A protein surface built largely from helices poses a mixed chemical problem: a binder must cover nonpolar side chains without stranding the polar groups among them. On this site of the Ragulator complex protein LAMTOR2 homolog from Caenorhabditis elegans, valines, leucines and a tyrosine lie alongside glutamines, threonines and charged residues. The binder is a nanobody. All structures and binding outcomes here are computed predictions, not assay measurements.

Target sequence: MLKQKALVDVLGQVNTSGVDGSWLFNKEGLLLAYVGSEQKAVASNVSSALIASVWAALERRANDLKETILVLENGVIGCTLVARTMLLAVKADKSADLGMVRAKLHTLAAYLEQPILSISHDLG

Starting nanobody: EVQLVESGGGLVQPGRSLTLSCAASGFTISNYAMGWYRQAPGKQRELVAAINRYQPYYADSVKGRFTISRDNAKNSIYLQMNSLRPEDTALYYCALSKNIIDVMTGEGDVYWGQGTQVTVSS

Co-folded model of the target and the binder:
Amino acid sequence: MLKQKALVDVLGQVNTSGVDGSWLFNKEGLLLAYVGSEQKAVASNVSSALIASVWAALERRANDLKETILVLENGVIGCTLVARTMLLAVKADKSADLGMVRAKLHTLAAYLEQPILSISHDLG
Amino acid sequence: EVQLVESGGGLVQPGRSLTLSCAASGFTISNYAMGWYRQAPGKQRELVAAINRYQPYYADSVKGRFTISRDNAKNSIYLQMNSLRPEDTALYYCALSKNIIDVMTGEGDVYWGQGTQVTVSS
């Protein structure tokens, strides 16, 4: 079972090279873990609830939504589904290479797949 | 100086098993992530498995057949390869980085070994 400390540690490992925030939350926007600059998160007015709302709206129009990219005035947010039940998002500033942001997002999602499946079983 | 030395490669028949070792020197691996990559002739290097102090990750092509493990006392990681197939033939590399994301992407400050050859053939 993945402990909170391990989850926070692994989430923080993507926060390099222009990536400055990472979130794990459910599809309703309930935050499980966040690592990053609280000042930058507040300044951009981005929350797990906002990201979850955008995902839900797009999911209603897509068959099998895999990823979304939110382009902001001062950066981007990549978001993807983990274990069918959770959303993983990373935030990067404008200087970050989008290919690198997407690679980090998908790599972290792949790593978290099995641990989150275990948690999803427990949460029902 | 960080050094990674792989061993345990060889020629084996399909269906057999091999265990690879990667010994690290020049530092302790306890707070680092490590992994195994492989490269077949004419192909791109691909991630096989990765491990940190919490849990392993496996590529889909090897799940259920390969197991990565680590032994902090021996400052080493291992790859147990069961049910080997001809398509597993490759030069296998050990990789090390500060975090598992860098190991799994192969980007950033990653240290690489020289590799050990695995050949699966009749």

Numbering runs sequentially along each chain, not by an antibody scheme. Initially, the binder's CDR2 loop meets target Ala6, Asp9, Val10, Ala110, Tyr111 and Pro115, while CDR3 meets Gln13, Val14, Thr107, Leu108 and Tyr111. Each variant makes one swap in the incumbent, the best binder so far.

What does p.Ile101His do in CDR3?

Result: Computed binding drops steeply. The isoleucine nestles against target Gln13, Val14, Thr107 and Leu108, whereas the histidine variant cannot be placed reliably. A polar ring probably suits this largely nonpolar patch poorly.

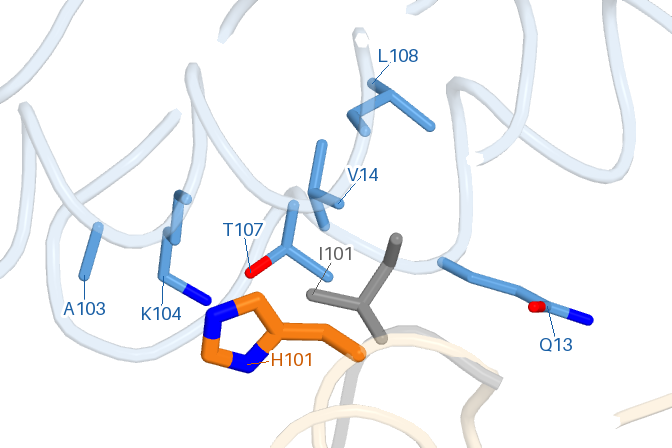
The p.Ile101His swap, old side chain gray and new orange, with target residues including Gln13, Val14, Thr107 and Leu108 in blue. In every panel, a dashed line is a polar contact in that particular model; the text follows the consensus of the predictions, so the two can differ.

How does p.Thr105Leu fare, farther along CDR3?

Result: It outperforms in silico and becomes the incumbent. Threonine rests against target Thr107; leucine keeps that contact and also reaches Ala103, plausibly burying more nonpolar surface.

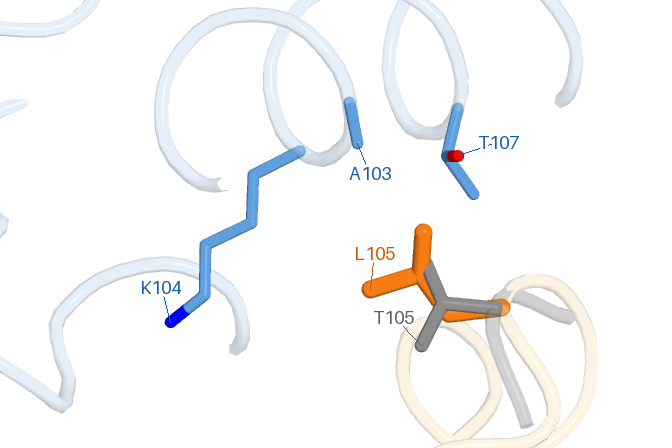
The p.Thr105Leu swap beside target Ala103, Lys104 and Thr107.

What follows when p.Met104Tyr puts a ring into CDR3?

Result: The swap is predicted to destabilize the complex severely. Methionine lies against target Thr107 and Tyr111, but with tyrosine no dependable binding arrangement emerges. A rigid ring may not fit where a flexible chain does.

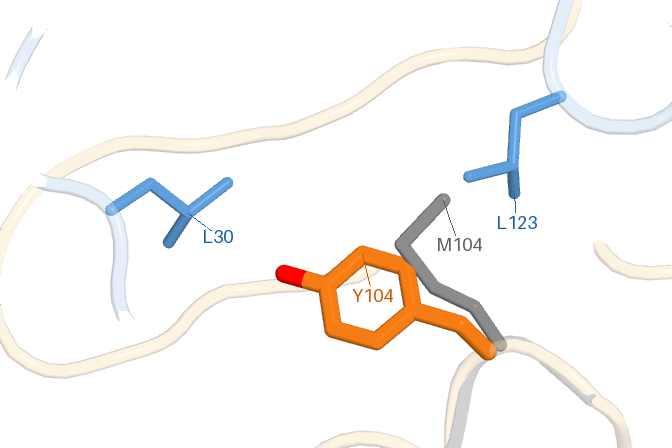
The p.Met104Tyr swap, with the old binder overlaid on the new pose and target Leu30 and Leu123 drawn.

And a charge at that position, with p.Met104Arg?

Result: This variant underperforms badly in silico. Its placement is uncertain, so the reason can only be inferred: methionine's spot against target Thr107 and Tyr111 may offer arginine nothing to repay the cost of shedding water.

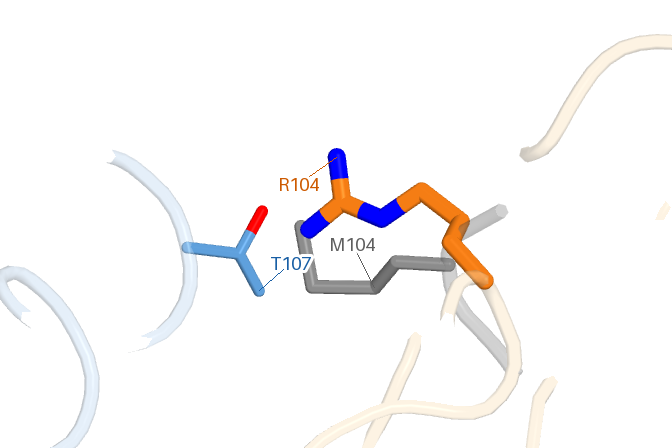
The p.Met104Arg swap near target Thr107, with the old binder overlaid on the new pose.

What happens when p.Tyr57Phe removes a CDR2 hydroxyl?

Result: Computed binding holds level, and the incumbent stays. The ring keeps target Ala110 but leaves Tyr111, which gains contacts from binder Asn52 and Gln55. The hydroxyl appears dispensable.

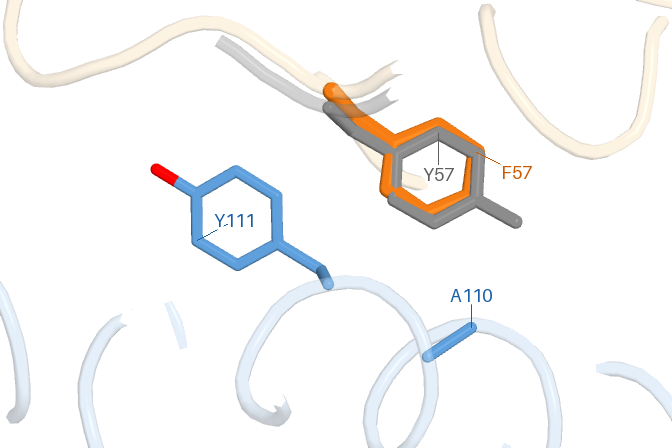
The p.Tyr57Phe swap with target Ala110 and Tyr111.

How does a polar amide, through p.Leu105Gln, compare in CDR3?

Result: The two are about even in silico, so leucine remains. Glutamine still leans on target Thr107 and hydrogen-bonds to it and to the Ala103 backbone, perhaps offsetting the lost packing against Ala103.

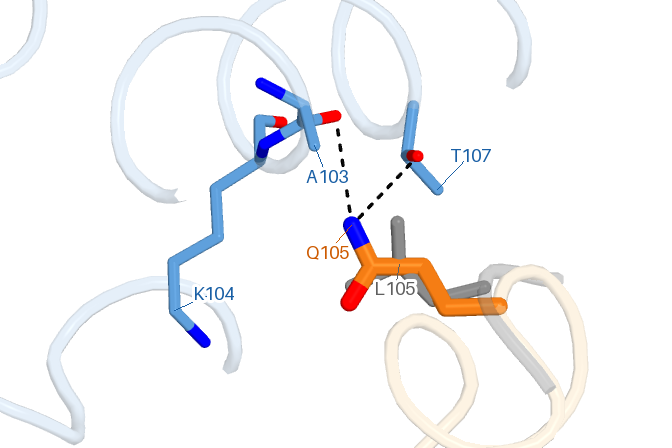
The p.Leu105Gln swap beside target Ala103, Lys104 and Thr107.

What comes of a branched hydrocarbon in CDR2, p.Gln55Ile?

Result: Predicted stability hardly moves, and the swap is set aside. Isoleucine keeps contact with target Tyr111, including a backbone hydrogen bond, but loses Pro115. Binder Asn52 and Tyr54 lose hydrogen bonds, while Ile100 gains packing against target Gln13.

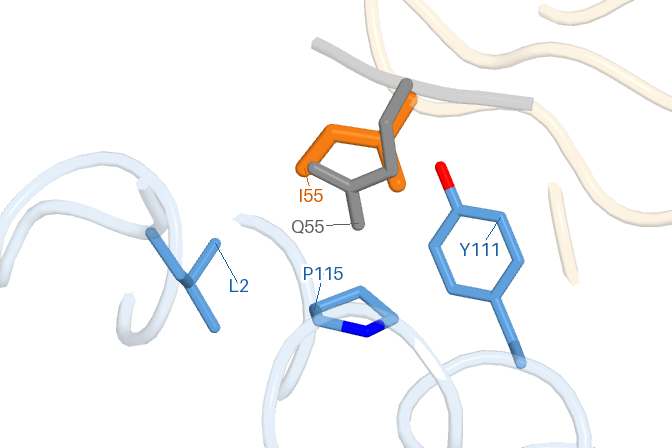
The p.Gln55Ile swap with target Leu2, Tyr111 and Pro115.

What about exchanging a CDR3 amide for hydrocarbon, with p.Asn99Leu?

Result: Computed binding is essentially unchanged, and asparagine stays. Either side chain sits against target Gln13, suggesting that this contact needs no amide. Neighboring binder residues both gain and lose contacts.

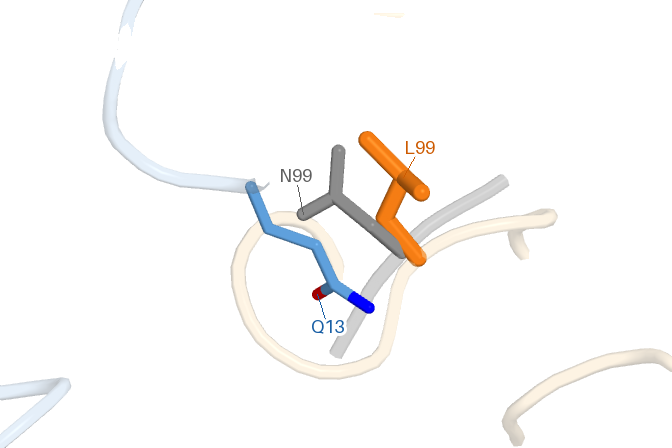
The p.Asn99Leu swap next to target Gln13.

How does CDR3 respond to the aromatic ring of p.Ile101Phe?

Result: The modelled interface deteriorates. Phenylalanine keeps isoleucine's partners and adds target Val10, but binder Tyr54 loses its hydrogen bond to target Asp9, and binder Gln55 and Asn99 slip off target Pro115 and Gln13. The extra bulk may displace the rest of the binder.

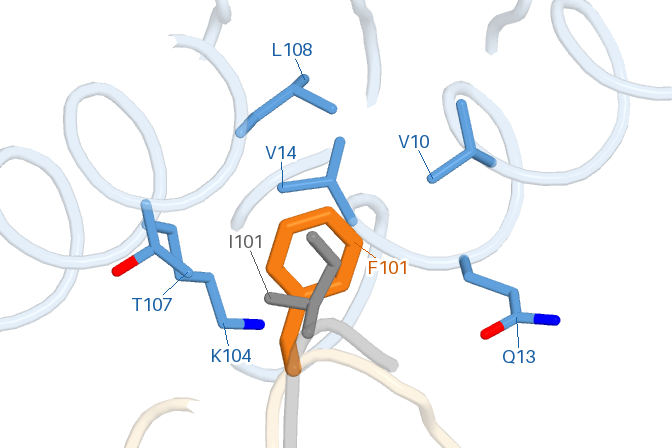
The p.Ile101Phe swap among target Val10, Gln13, Val14, Lys104, Thr107 and Leu108.

What does reversing a CDR3 charge with p.Lys98Asp do?

Result: Computed binding goes up, making this the incumbent. Lysine has no lasting target contact and aspartate only grazes target Gln13, so the contacts do not explain the gain.

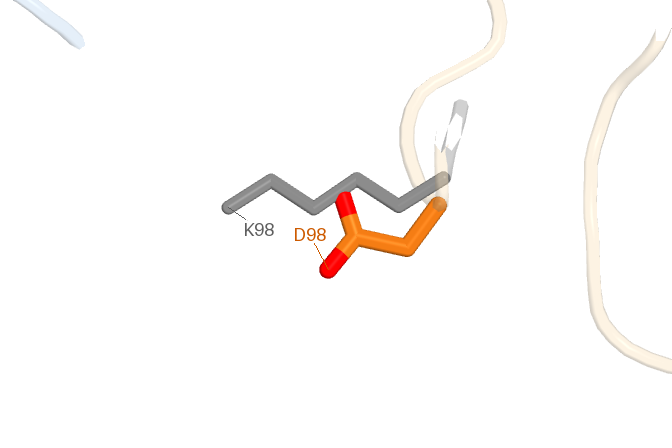
The p.Lys98Asp swap, with no target residue near enough to draw.

How does CDR2 respond to the aromatic ring of p.Gln55Phe?

Result: The modelled interface improves slightly, and the swap is carried forward. Phenylalanine retains target Tyr111 and Pro115, makes a backbone hydrogen bond to Tyr111, and extends to nonpolar Leu2 and Val10. A salt bridge between binder Arg53 and target Asp9 is lost, possibly limiting the benefit.

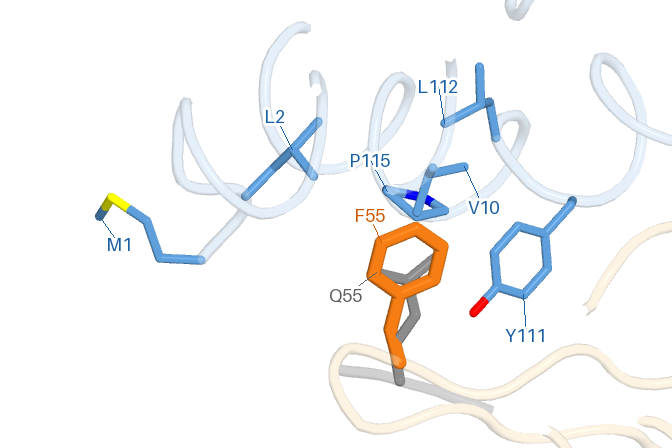
The p.Gln55Phe swap amid target residues including Leu2, Val10, Tyr111 and Pro115.

What if p.Asn52Asp turns a CDR2 amide into an acid?

Result: It roughly ties in silico and is not adopted. Both side chains touch and hydrogen-bond to target Tyr111, consistent with their similar shapes. Binder Arg53 regains its salt bridge, while Phe55 loses target Leu2.

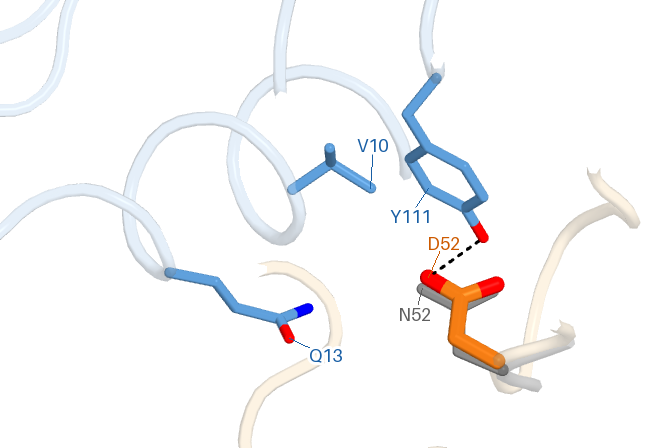
The p.Asn52Asp swap with target Val10, Gln13 and Tyr111.

Where does p.Ile101Tyr take the design?

Result: Computed binding falls sharply. Tyrosine hydrogen-bonds to the backbone of target Val10 but loses Lys104, and its CDR3 neighbors Asn99 and Ile100 lose contacts with target Gln13. The new bond apparently cannot pay for a bulky, polar-tipped ring in isoleucine's place.

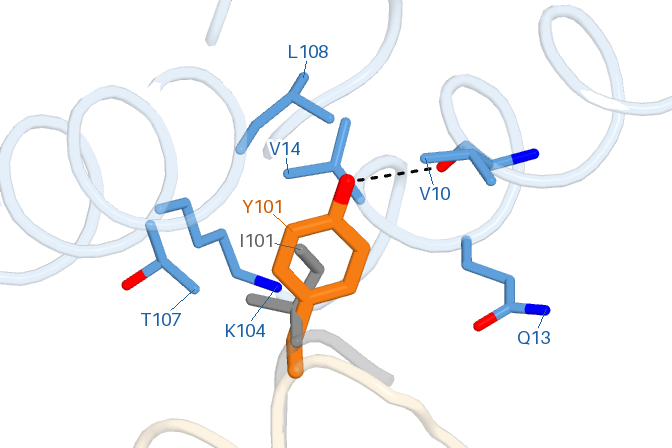
The p.Ile101Tyr swap among target Val10, Gln13, Val14, Lys104, Thr107 and Leu108.

What does a smaller hydrophobe in CDR2, p.Phe55Leu, bring?

Result: It underperforms the incumbent in silico. Leucine keeps target Pro115 and the backbone hydrogen bond but gives up packing against Leu2, Val10 and Tyr111. Together with the isoleucine variant, this suggests that the ring's reach matters beyond hydrophobicity alone.

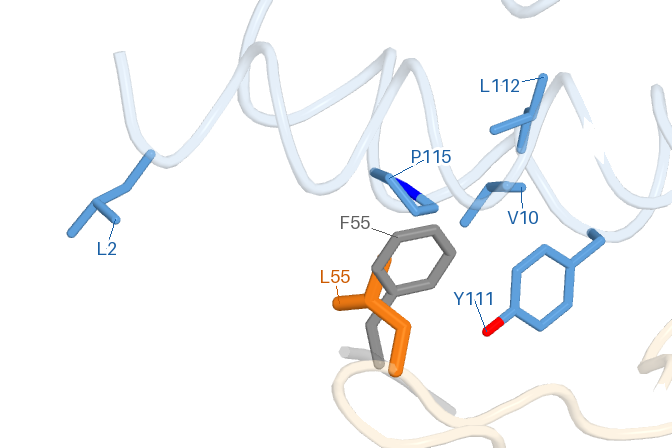
The p.Phe55Leu swap with target Leu2, Val10, Tyr111, Leu112 and Pro115.

How does p.Met104Leu play out in CDR3?

Result: Predicted stability is much the same, and methionine is retained. Leucine covers the same target residues, Thr107 and Tyr111. Given the tyrosine and arginine variants, a medium-sized nonpolar chain seems to be what fits.

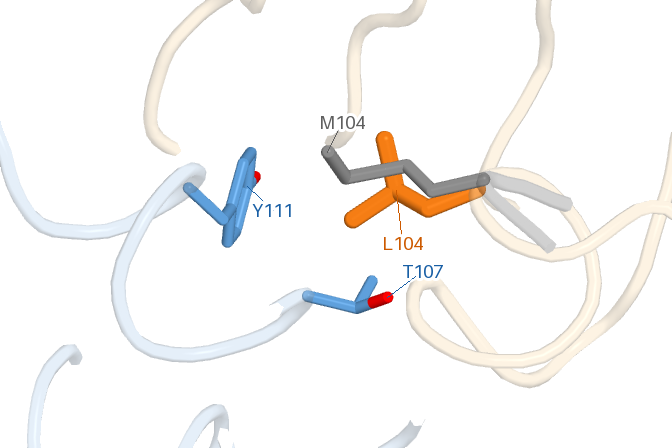
The p.Met104Leu swap against target Thr107 and Tyr111.

What is the effect of p.Tyr54Ile in CDR2?

Result: It is predicted to destabilize the complex. Tyrosine spans target Ala6, Asp9 and Val10 and hydrogen-bonds to Asp9, whereas isoleucine merely brushes Ala6. Both reach and hydroxyl disappear, so either could account for the loss.

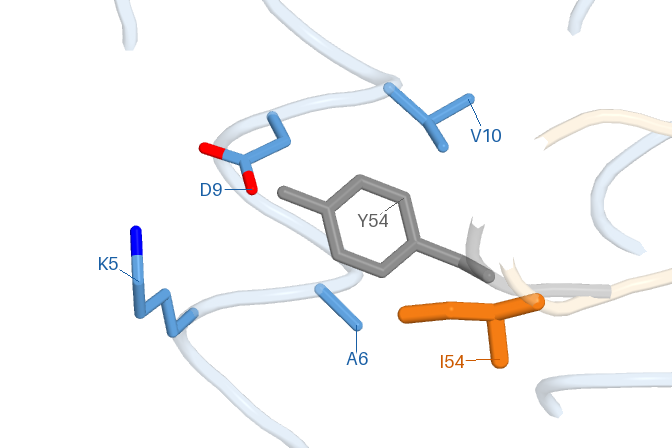
The p.Tyr54Ile swap with target Lys5, Ala6, Asp9 and Val10.

What happens when p.Asp98Arg makes this CDR3 position positive again?

Result: Computed binding barely shifts, and aspartate stays. Both residues only skim target Gln13. Since arginine is positive like lysine, charge alone is unlikely to explain the earlier gain here.

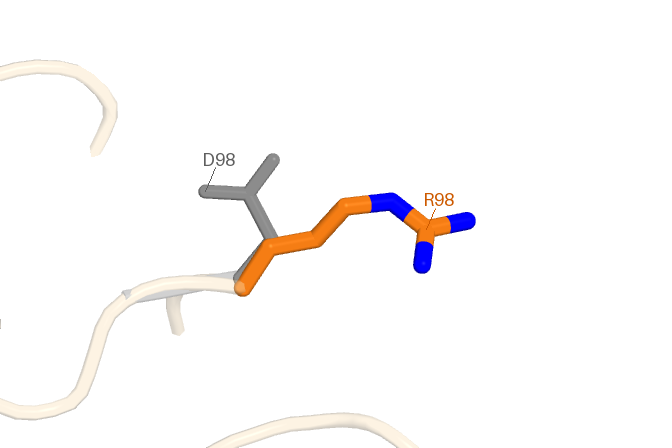
The p.Asp98Arg swap, with no target residue within drawing range.

The best design overall carries p.Lys98Asp + p.Gln55Phe + p.Thr105Leu. It far outperforms the starting nanobody in silico, and its interface is predicted with confidence.

Final sequence: EVQLVESGGGLVQPGRSLTLSCAASGFTISNYAMGWYRQAPGKQRELVAAINRYFPYYADSVKGRFTISRDNAKNSIYLQMNSLRPEDTALYYCALSDNIIDVMLGEGDVYWGQGTQVTVSS

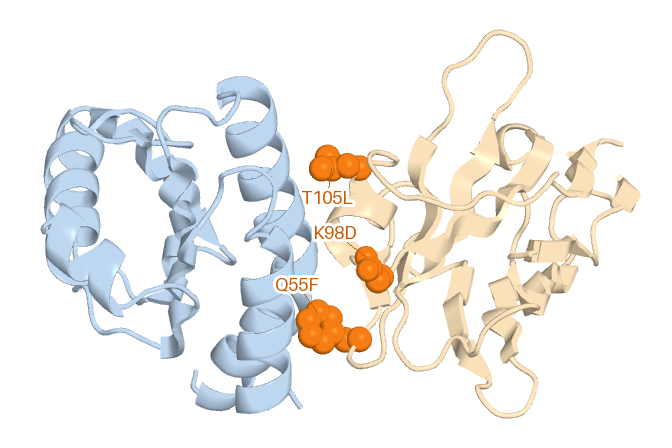
The final complex, target pale blue and binder pale orange, with the side chains changed from the start as orange spheres.

The predictions favor a binder that lays compact nonpolar CDR3 side chains against the target's helices. Binder position 101 wants isoleucine beside target Val14 and Leu108; every ring tried there does worse. Position 104 takes methionine or leucine against target Thr107 and Tyr111. Position 105 favors a chain long enough to reach target Ala103, whether leucine or glutamine.

In CDR2, the predictions favor aromatic rings: Tyr54 to cover target Ala6 and Val10 and bond with Asp9, and, by a small margin over glutamine, Phe55 to span target Leu2, Val10, Tyr111 and Pro115. Binder positions 52, 57 and 99 tolerate the swaps tried, while 98 prefers aspartate to lysine and accepts arginine, for reasons the contacts leave open. The changes to avoid are rings at 101, tyrosine or arginine at 104, and smaller aliphatic replacements for the rings at 54 and 55.